Q: The target is an Ig-like domain-containing protein from Laurasiatheria: AGIRLTRPSLPALCLSRALHAQHGVLPRPSIWAEPGPVIPWGQPVNIVCQGPAESATFRLEKKGTSSYKDEENPGQETQARFTIAKVDEDTAGLYHCRYHTYASWSEPSEDLKLEVTGEDR

The starting binder is a nanobody, numbered sequentially along its chain: QVQLVESGGGVVQPGRSLRLSCAASGSIGIILRVGWYRQAPGKQRELVASILILDDSTNYADSVKGRFTISRDNSKNTMYLQMNSLKPEDTAVYYCYARVLVESSDDGVVIEKYWGQGTQVTVSS

Folding the sequences together gives this model.
Amino acid sequence: AGIRLTRPSLPALCLSRALHAQHGVLPRPSIWAEPGPVIPWGQPVNIVCQGPAESATFRLEKKGTSSYKDEENPGQETQARFTIAKVDEDTAGLYHCRYHTYASWSEPSEDLKLEVTGEDR
Amino acid sequence: QVQLVESGGGVVQPGRSLRLSCAASGSIGIILRVGWYRQAPGKQRELVASILILDDSTNYADSVKGRFTISRDNSKNTMYLQMNSLKPEDTAVYYCYARVLVESSDDGVVIEKYWGQGTQVTVSS
């Protein structure tokens, strides 16, 4: 029986230089709504932003304002869920998201159009 | 926590104009609707004007239509109330308000209403 000695692989420093070069322009995340983008008044919706596991923060934005909602990602999840417990007419509109890694923000996602039905109740 | 800061109140003669401003700041959430309420002494707080962020549609109290104009600057999260042809009955404390999607204690978001501290407008005859 032989004992096979293995050498350690190259240190992570070589890989970190390659990863740094790849972070110049961060591609856009995906965005969608659960159960879907058309929600009855008073019902819940999740707005989901999907990006790489390296995302430190996911940011939800709404067209028409520069305000935003951040979700920190210490657990290296690829998705952030922004749960709106009860939609109403004011929650309708165009949403997009971004993620932040290392030192930069991604391009914005495509727009998600959230629509609310039954608002005359 | 969203913070709303009003400015622009004061004492003016009837027929004059004032412009109120409201700036929103703080960590926290997505603004859905902004507006102004007012409260005269001994009266209930009443809506003056609002803007829905979705489409910039506006709503005005009948008592101010044609005299007051609400507007906003999206890049600054600031809204304005231009008050023309002021009358003594416009005397009130004017409150900025916003409806905002904010973080709840249960890791979701909820719609909350936030108020400024108010700015006094006095129209003395």
């Amino acid at each position: 029986a032989g004992i096979r000695l293995t050498r350690p692989s190259l240190p992570a420093l070589c890989l970190s230089r390659a990863l740094h070069a790849q972070h110049g322009v961060l591609p856009r995340p995906s965005i969608w709504a659960e159960p879907g983008p058309v929600i009855p008044w008073g019902q819940p919706v999740n707005i989901v932003c999907q990006g790489p596991a390296e995302s430190a923060t996911f940011r939800l934005e709404k067209k028409g304002t520069s305000s935003y909602k951040d979700e920190e990602n210490p657990g290296q999840e690829t998705q952030a869920r922004f749960t709106i417990a009860k939609v109403d007419e004011d929650t309708a509109g165009l949403y997009h998201c971004r993620y932040h890694t290392y030192a930069s923000w991604s391009e914005p996602s495509e727009d998600l159009k959230l629509e609310v039905t039954g608002e005359d109740r | 926590q969203v913070q709303l800061v009003e400015s622009g109140g004061g004492v003016v003669q009837p027929g004059r104009s004032l412009r109120l401003s409201c700036a929103a700041s703080g960590s926290i959430g997505i603004i859905l609707r902004v507006g102004w309420y007012r409260q005269a002494p001994g009266k209930q707080r009443e809506l003056v004007a609002s803007i829905l962020i979705l489409d910039d549609s506006t709503n005005y109290a009948d008592s101010v239509k044609g005299r007051f104009t609400i507007s906003r600057d999206n890049s600054k999260n600031t809204m304005y109330l231009q008050m023309n042809s002021l009358k003594p009955e416009d005397t009130a404390v004017y409150y900025c308000y916003a409806r905002v999607l904010v973080e709840s204690s249960d890791d979701g978001v909820v719609i909350e209403k936030y108020w400024g501290q108010g700015t006094q407008v006095t129209v003395s005859s």

A: All the structures and outcomes here come from computational predictions of the interface, not from measurements.

Q: What happens with G29R, in the binder's CDR1?

A: Gly29 makes a backbone-to-backbone hydrogen bond with the target's Tyr68. With arginine there, predicted affinity decreases sharply, and the binder has no reliable placement on the target. This close backbone approach may need glycine's flexibility or its lack of a side chain. The starting sequence remains the working design.

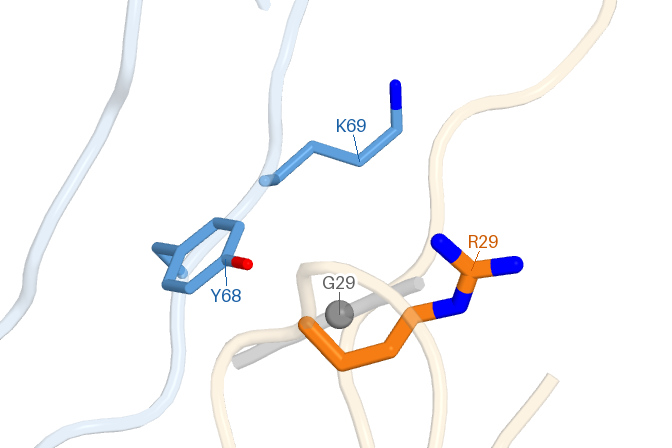
G29R is overlaid on the earlier pose near target Tyr68 and Lys69, with the old residue gray, the new one orange and the target's residues blue. These views use one predicted model apiece and draw its polar contacts as dashes; some don't hold up in repeat predictions, and the text doesn't count them.

Q: How about L32Y, in the same loop?

A: Leu32 rests against the target's Lys62, Asp90 and Thr91. The tyrosine variant is much less likely to bind, by the model, and yields no trustworthy complex. Even polar residues offer carbon atoms to pack against, and leucine probably fits these better than a long, rigid ring does.

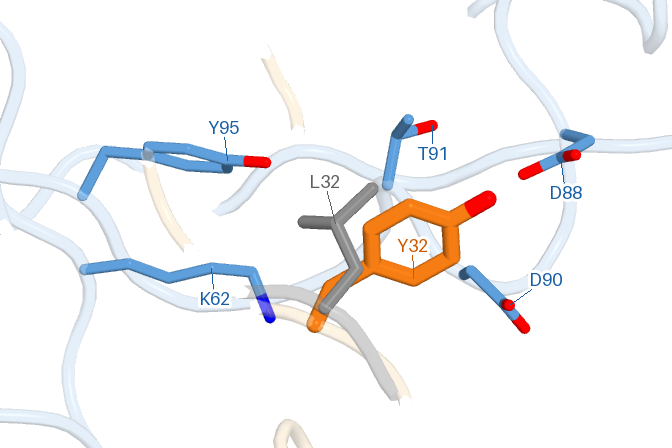
L32Y is overlaid on the earlier pose among target Lys62, Asp88, Asp90, Thr91 and Tyr95.

Q: What do I28L and R33Q do together?

A: In CDR1, Ile28 only grazes target Tyr68 and Lys69, while Arg33 lies against target Asp90 and forms a salt bridge with it. The modelled interaction gets weaker, and its geometry becomes uncertain. Losing the positive charge beside that aspartate is a plausible cause, but the effects of the two substitutions cannot be separated.

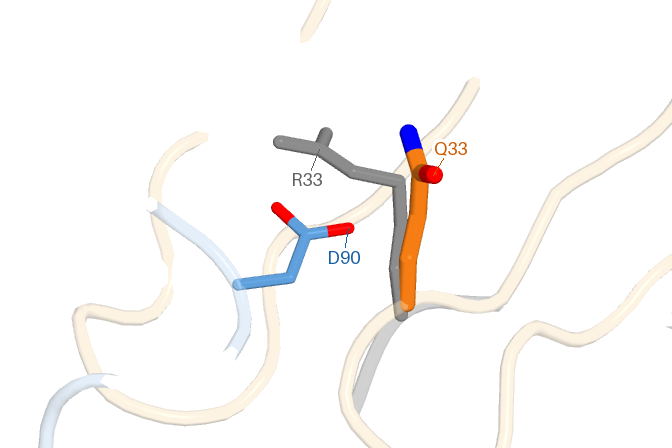
R33Q is superimposed on the earlier pose beside target Asp90.

Q: And G108Y, in CDR3?

A: Gly108 makes only faint contact with the target's Thr83. Tyrosine brings a large decrease in predicted affinity, with no dependable structure to explain it. A broad aromatic ring may sit poorly between this loop and the target's strand.

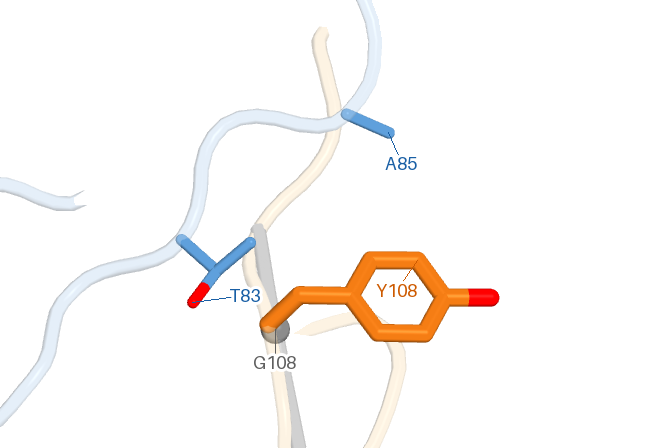
G108Y is shown with target Thr83 and Ala85.

Q: What comes of pairing R33N with V109T?

A: Arg33 has its salt bridge to target Asp90. Val109, in CDR3, packs against target Lys69, Thr83 and Ile84, and its backbone hydrogen-bonds to those of target Thr83 and Ala85. By the model, this variant is far less likely to bind, and its position is unresolved. Asparagine removes a charge, while threonine puts a hydroxyl in place of a methyl group at a packed site. Either or both could be responsible.

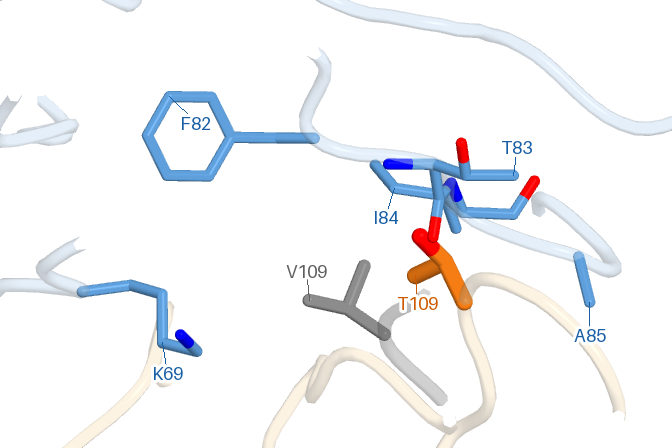
V109T is laid onto the earlier pose beside target Lys69 and Phe82 through Ala85.

Q: How does I30V fare?

A: Ile30 of CDR1 nestles among the target's Leu60, Glu61, Lys62, Tyr68 and Lys69. Predicted affinity decreases with valine, and the new contacts cannot be read reliably. Valine keeps the branched shape but is one carbon smaller, which suggests that filling this space across the target's strands matters.

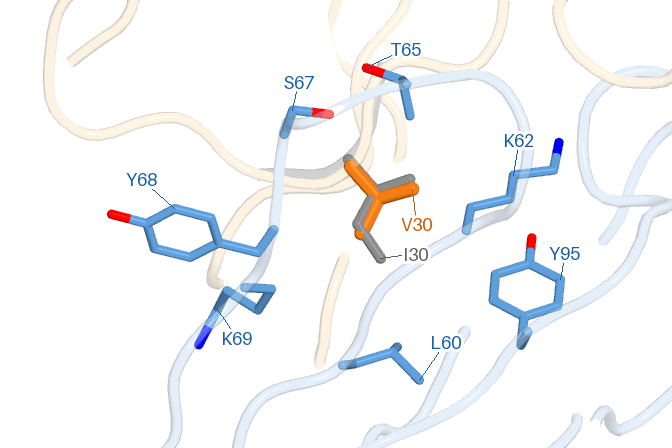
I30V appears with nearby target residues, including Leu60, Lys62, Tyr68 and Lys69.

Q: What about L54F with I111H?

A: Leu54 in CDR2 touches target Ala92, and Ile111 in CDR3 touches target Thr91. The modelled interaction stays about as strong, so neither substitution is kept. Phe54 reaches target Gly93 as well as Ala92, and His111 still meets Thr91. Elsewhere, binder Arg99 gains packing against target Asp90, while binder Asn74 loses its packing against target Thr65 and a hydrogen bond to the backbone of target Ser66. The gains and losses may cancel.

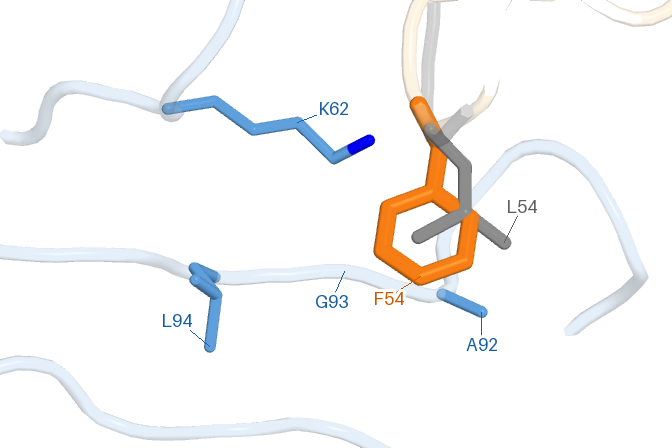
L54F is shown with target Lys62, Ala92, Gly93 and Leu94.

Q: What does G29N do?

A: It again replaces the glycine whose backbone pairs with target Tyr68. The modelled interaction gets much weaker, leaving no credible bound arrangement. Since a small neutral side chain fares as poorly as a long charged one, the loop probably depends on glycine itself.

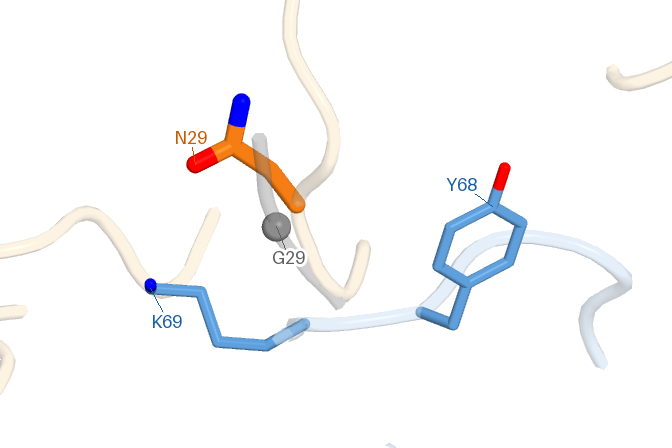
G29N appears beside target Tyr68 and Lys69.

Q: And R99Q?

A: Arg99 of CDR3 forms salt bridges with the target's Asp88 and Asp90. Glutamine makes the nanobody less likely to bind, by the model, and leaves its placement in doubt. An amide can hydrogen-bond but cannot offset negative charge, as this acidic patch seems to require. The working design is still the starting sequence.

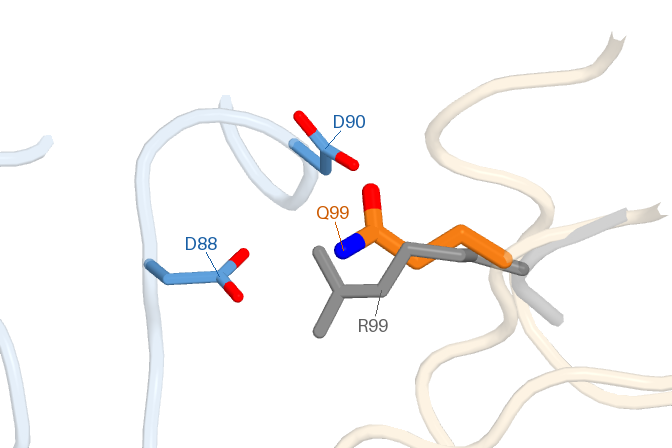
R99Q is overlaid on the earlier pose next to target Asp88 and Asp90.

Q: What is the effect of L54A?

A: Leu54 is the CDR2 residue lying against target Ala92. Predicted affinity increases greatly, and this variant becomes the working design. Ala54 merely brushes target Lys62, Ala92 and Gly93, while binder Ile30 loses its packing with target Glu61, and binder Val109 with target Thr83. These contacts do not explain the gain. Perhaps a small side chain lets the loop settle more comfortably than leucine or phenylalanine does.

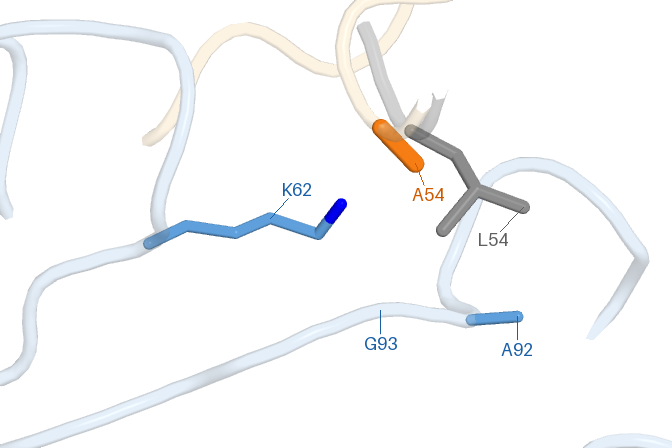
L54A is shown with target Lys62, Ala92 and Gly93.

Q: With Ala54 in place, how does I30F do?

A: Ile30 now sits against target Leu60, Lys62, Tyr68 and Lys69. Phenylalanine makes the modelled interaction far weaker, and no convincing complex emerges. Taken with the valine result, this suggests a space matched to isoleucine, which a shorter chain underfills and a ring crowds.

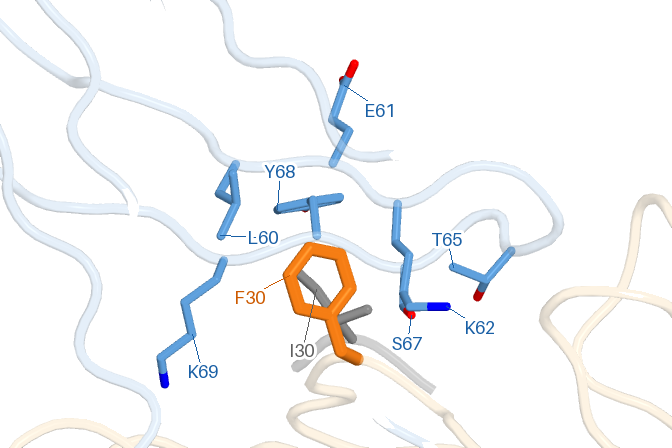
I30F is drawn among target residues including Leu60, Glu61, Lys62, Tyr68 and Lys69.

Q: What happens with L32P?

A: Leu32 supplies packing against target Lys62, Asp90 and Thr91. The model rates the proline variant much less likely to bind and cannot place it with confidence. Proline has less reach, restricts the backbone and lacks an amide hydrogen, so it may both remove packing and distort CDR1.

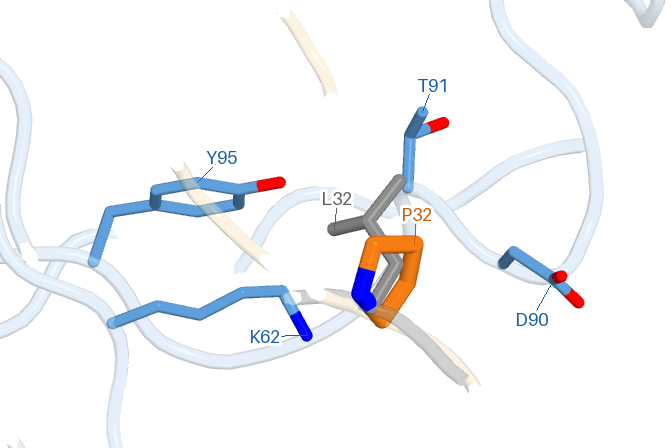
L32P is superimposed on the earlier pose near target Lys62, Asp90, Thr91 and Tyr95.

Q: How about G108R?

A: Gly108 still only skims target Thr83. With arginine, predicted affinity increases, and the substitution joins L54A in the working design. Arg108 packs against target Thr83 and Ala85, while binder Val109 regains its packing with Thr83 and loses that with target Lys69. No new salt bridge appears, so the benefit may come from a flexible chain lying along the strand in a way that tyrosine's ring cannot.

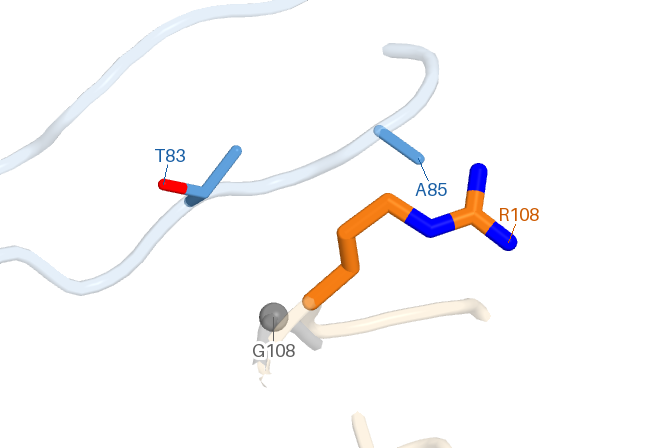
G108R appears with target Thr83 and Ala85.

Q: What do E103Q and V109L do in combination?

A: In CDR3, Glu103 packs against target Lys69 and forms a salt bridge with it. Val109 touches target Thr83 and pairs its backbone with target Thr83 and Ala85. The modelled interaction gets stronger, and both substitutions enter the working design.

Gln103 stays against Lys69, with a hydrogen bond replacing the salt bridge. Leu109 keeps the backbone pairing and packs against target Lys69 and Ile84 as well as Thr83. Leucine's longer reach may fill this surface better while glutamine preserves a polar partner for the lysine, but neither can be credited alone.

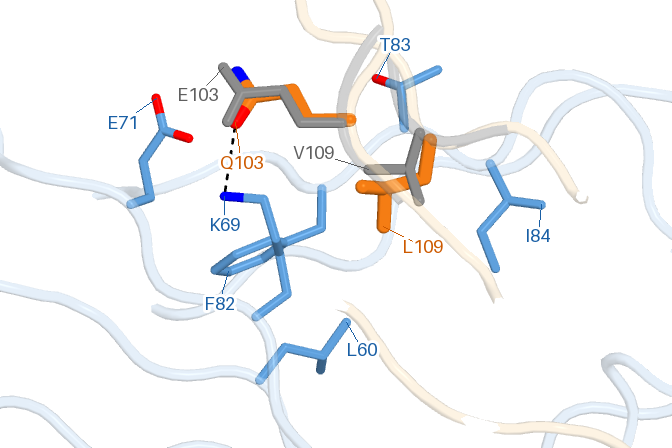
V109L and E103Q are shown with target residues including Lys69, Thr83 and Ile84.

Q: And L101F?

A: Leu101 of CDR3 leans on the target's Ile84. Predicted affinity decreases steeply, so leucine stays. Phe101 keeps that contact and also reaches target Thr91 and Tyr95, so the contacts alone do not account for the loss. The ring may crowd the site or strain the loop, since touching more of the target need not mean fitting it better.

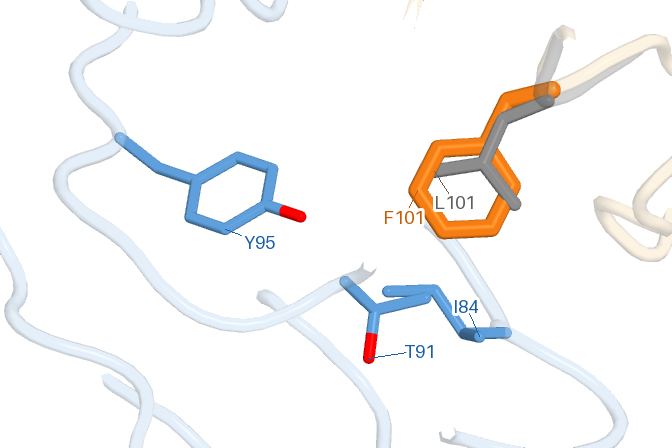
L101F is drawn with target Ile84, Thr91 and Tyr95.

Q: Which design comes out best overall?

A: The one carrying L54A, E103Q, G108R and V109L has a confidently modelled interface and much higher predicted affinity than the start. Its sequence is: QVQLVESGGGVVQPGRSLRLSCAASGSIGIILRVGWYRQAPGKQRELVASILIADDSTNYADSVKGRFTISRDNSKNTMYLQMNSLKPEDTAVYYCYARVLVQSSDDRLVIEKYWGQGTQVTVSS

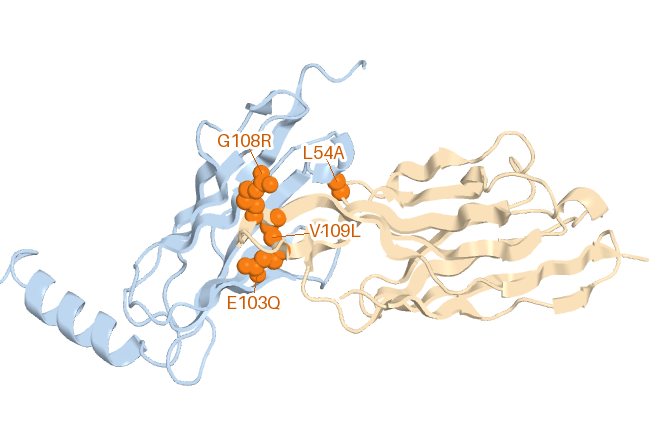
The whole final complex shows the target in pale blue and the binder in pale orange, with side chains that differ from the start as orange spheres.

Q: What does this target want from a binder?

A: The predictions favor positive charge facing target Asp88 and Asp90, supplied by binder Arg99 and Arg33, although Arg33 is only ever changed alongside another residue. They also favor well-fitted aliphatic side chains: binder Ile30 against target Leu60, Lys62, Tyr68 and Lys69, binder Leu32 against target Lys62, Asp90 and Thr91, and binder Leu101 against target Ile84. Small residues are preferred at two binder positions, glycine at 29 and alanine at 54.

Along target Thr83 to Ala85, the favored arrangement combines backbone pairing with packing from binder Arg108 and Leu109, while neutral Gln103 on the binder can serve as the partner for target Lys69. Binder Ile53 and the framework's Arg72, Asn74 and Asn77 hold the target's loop from Gly64 to Ser66, though no variant tests them.

The predictions argue against aromatic rings at binder positions 30, 32, 101 and 108, proline at 32, shortening Ile30, replacing Gly29, and removing the positive charge opposite the target's aspartates.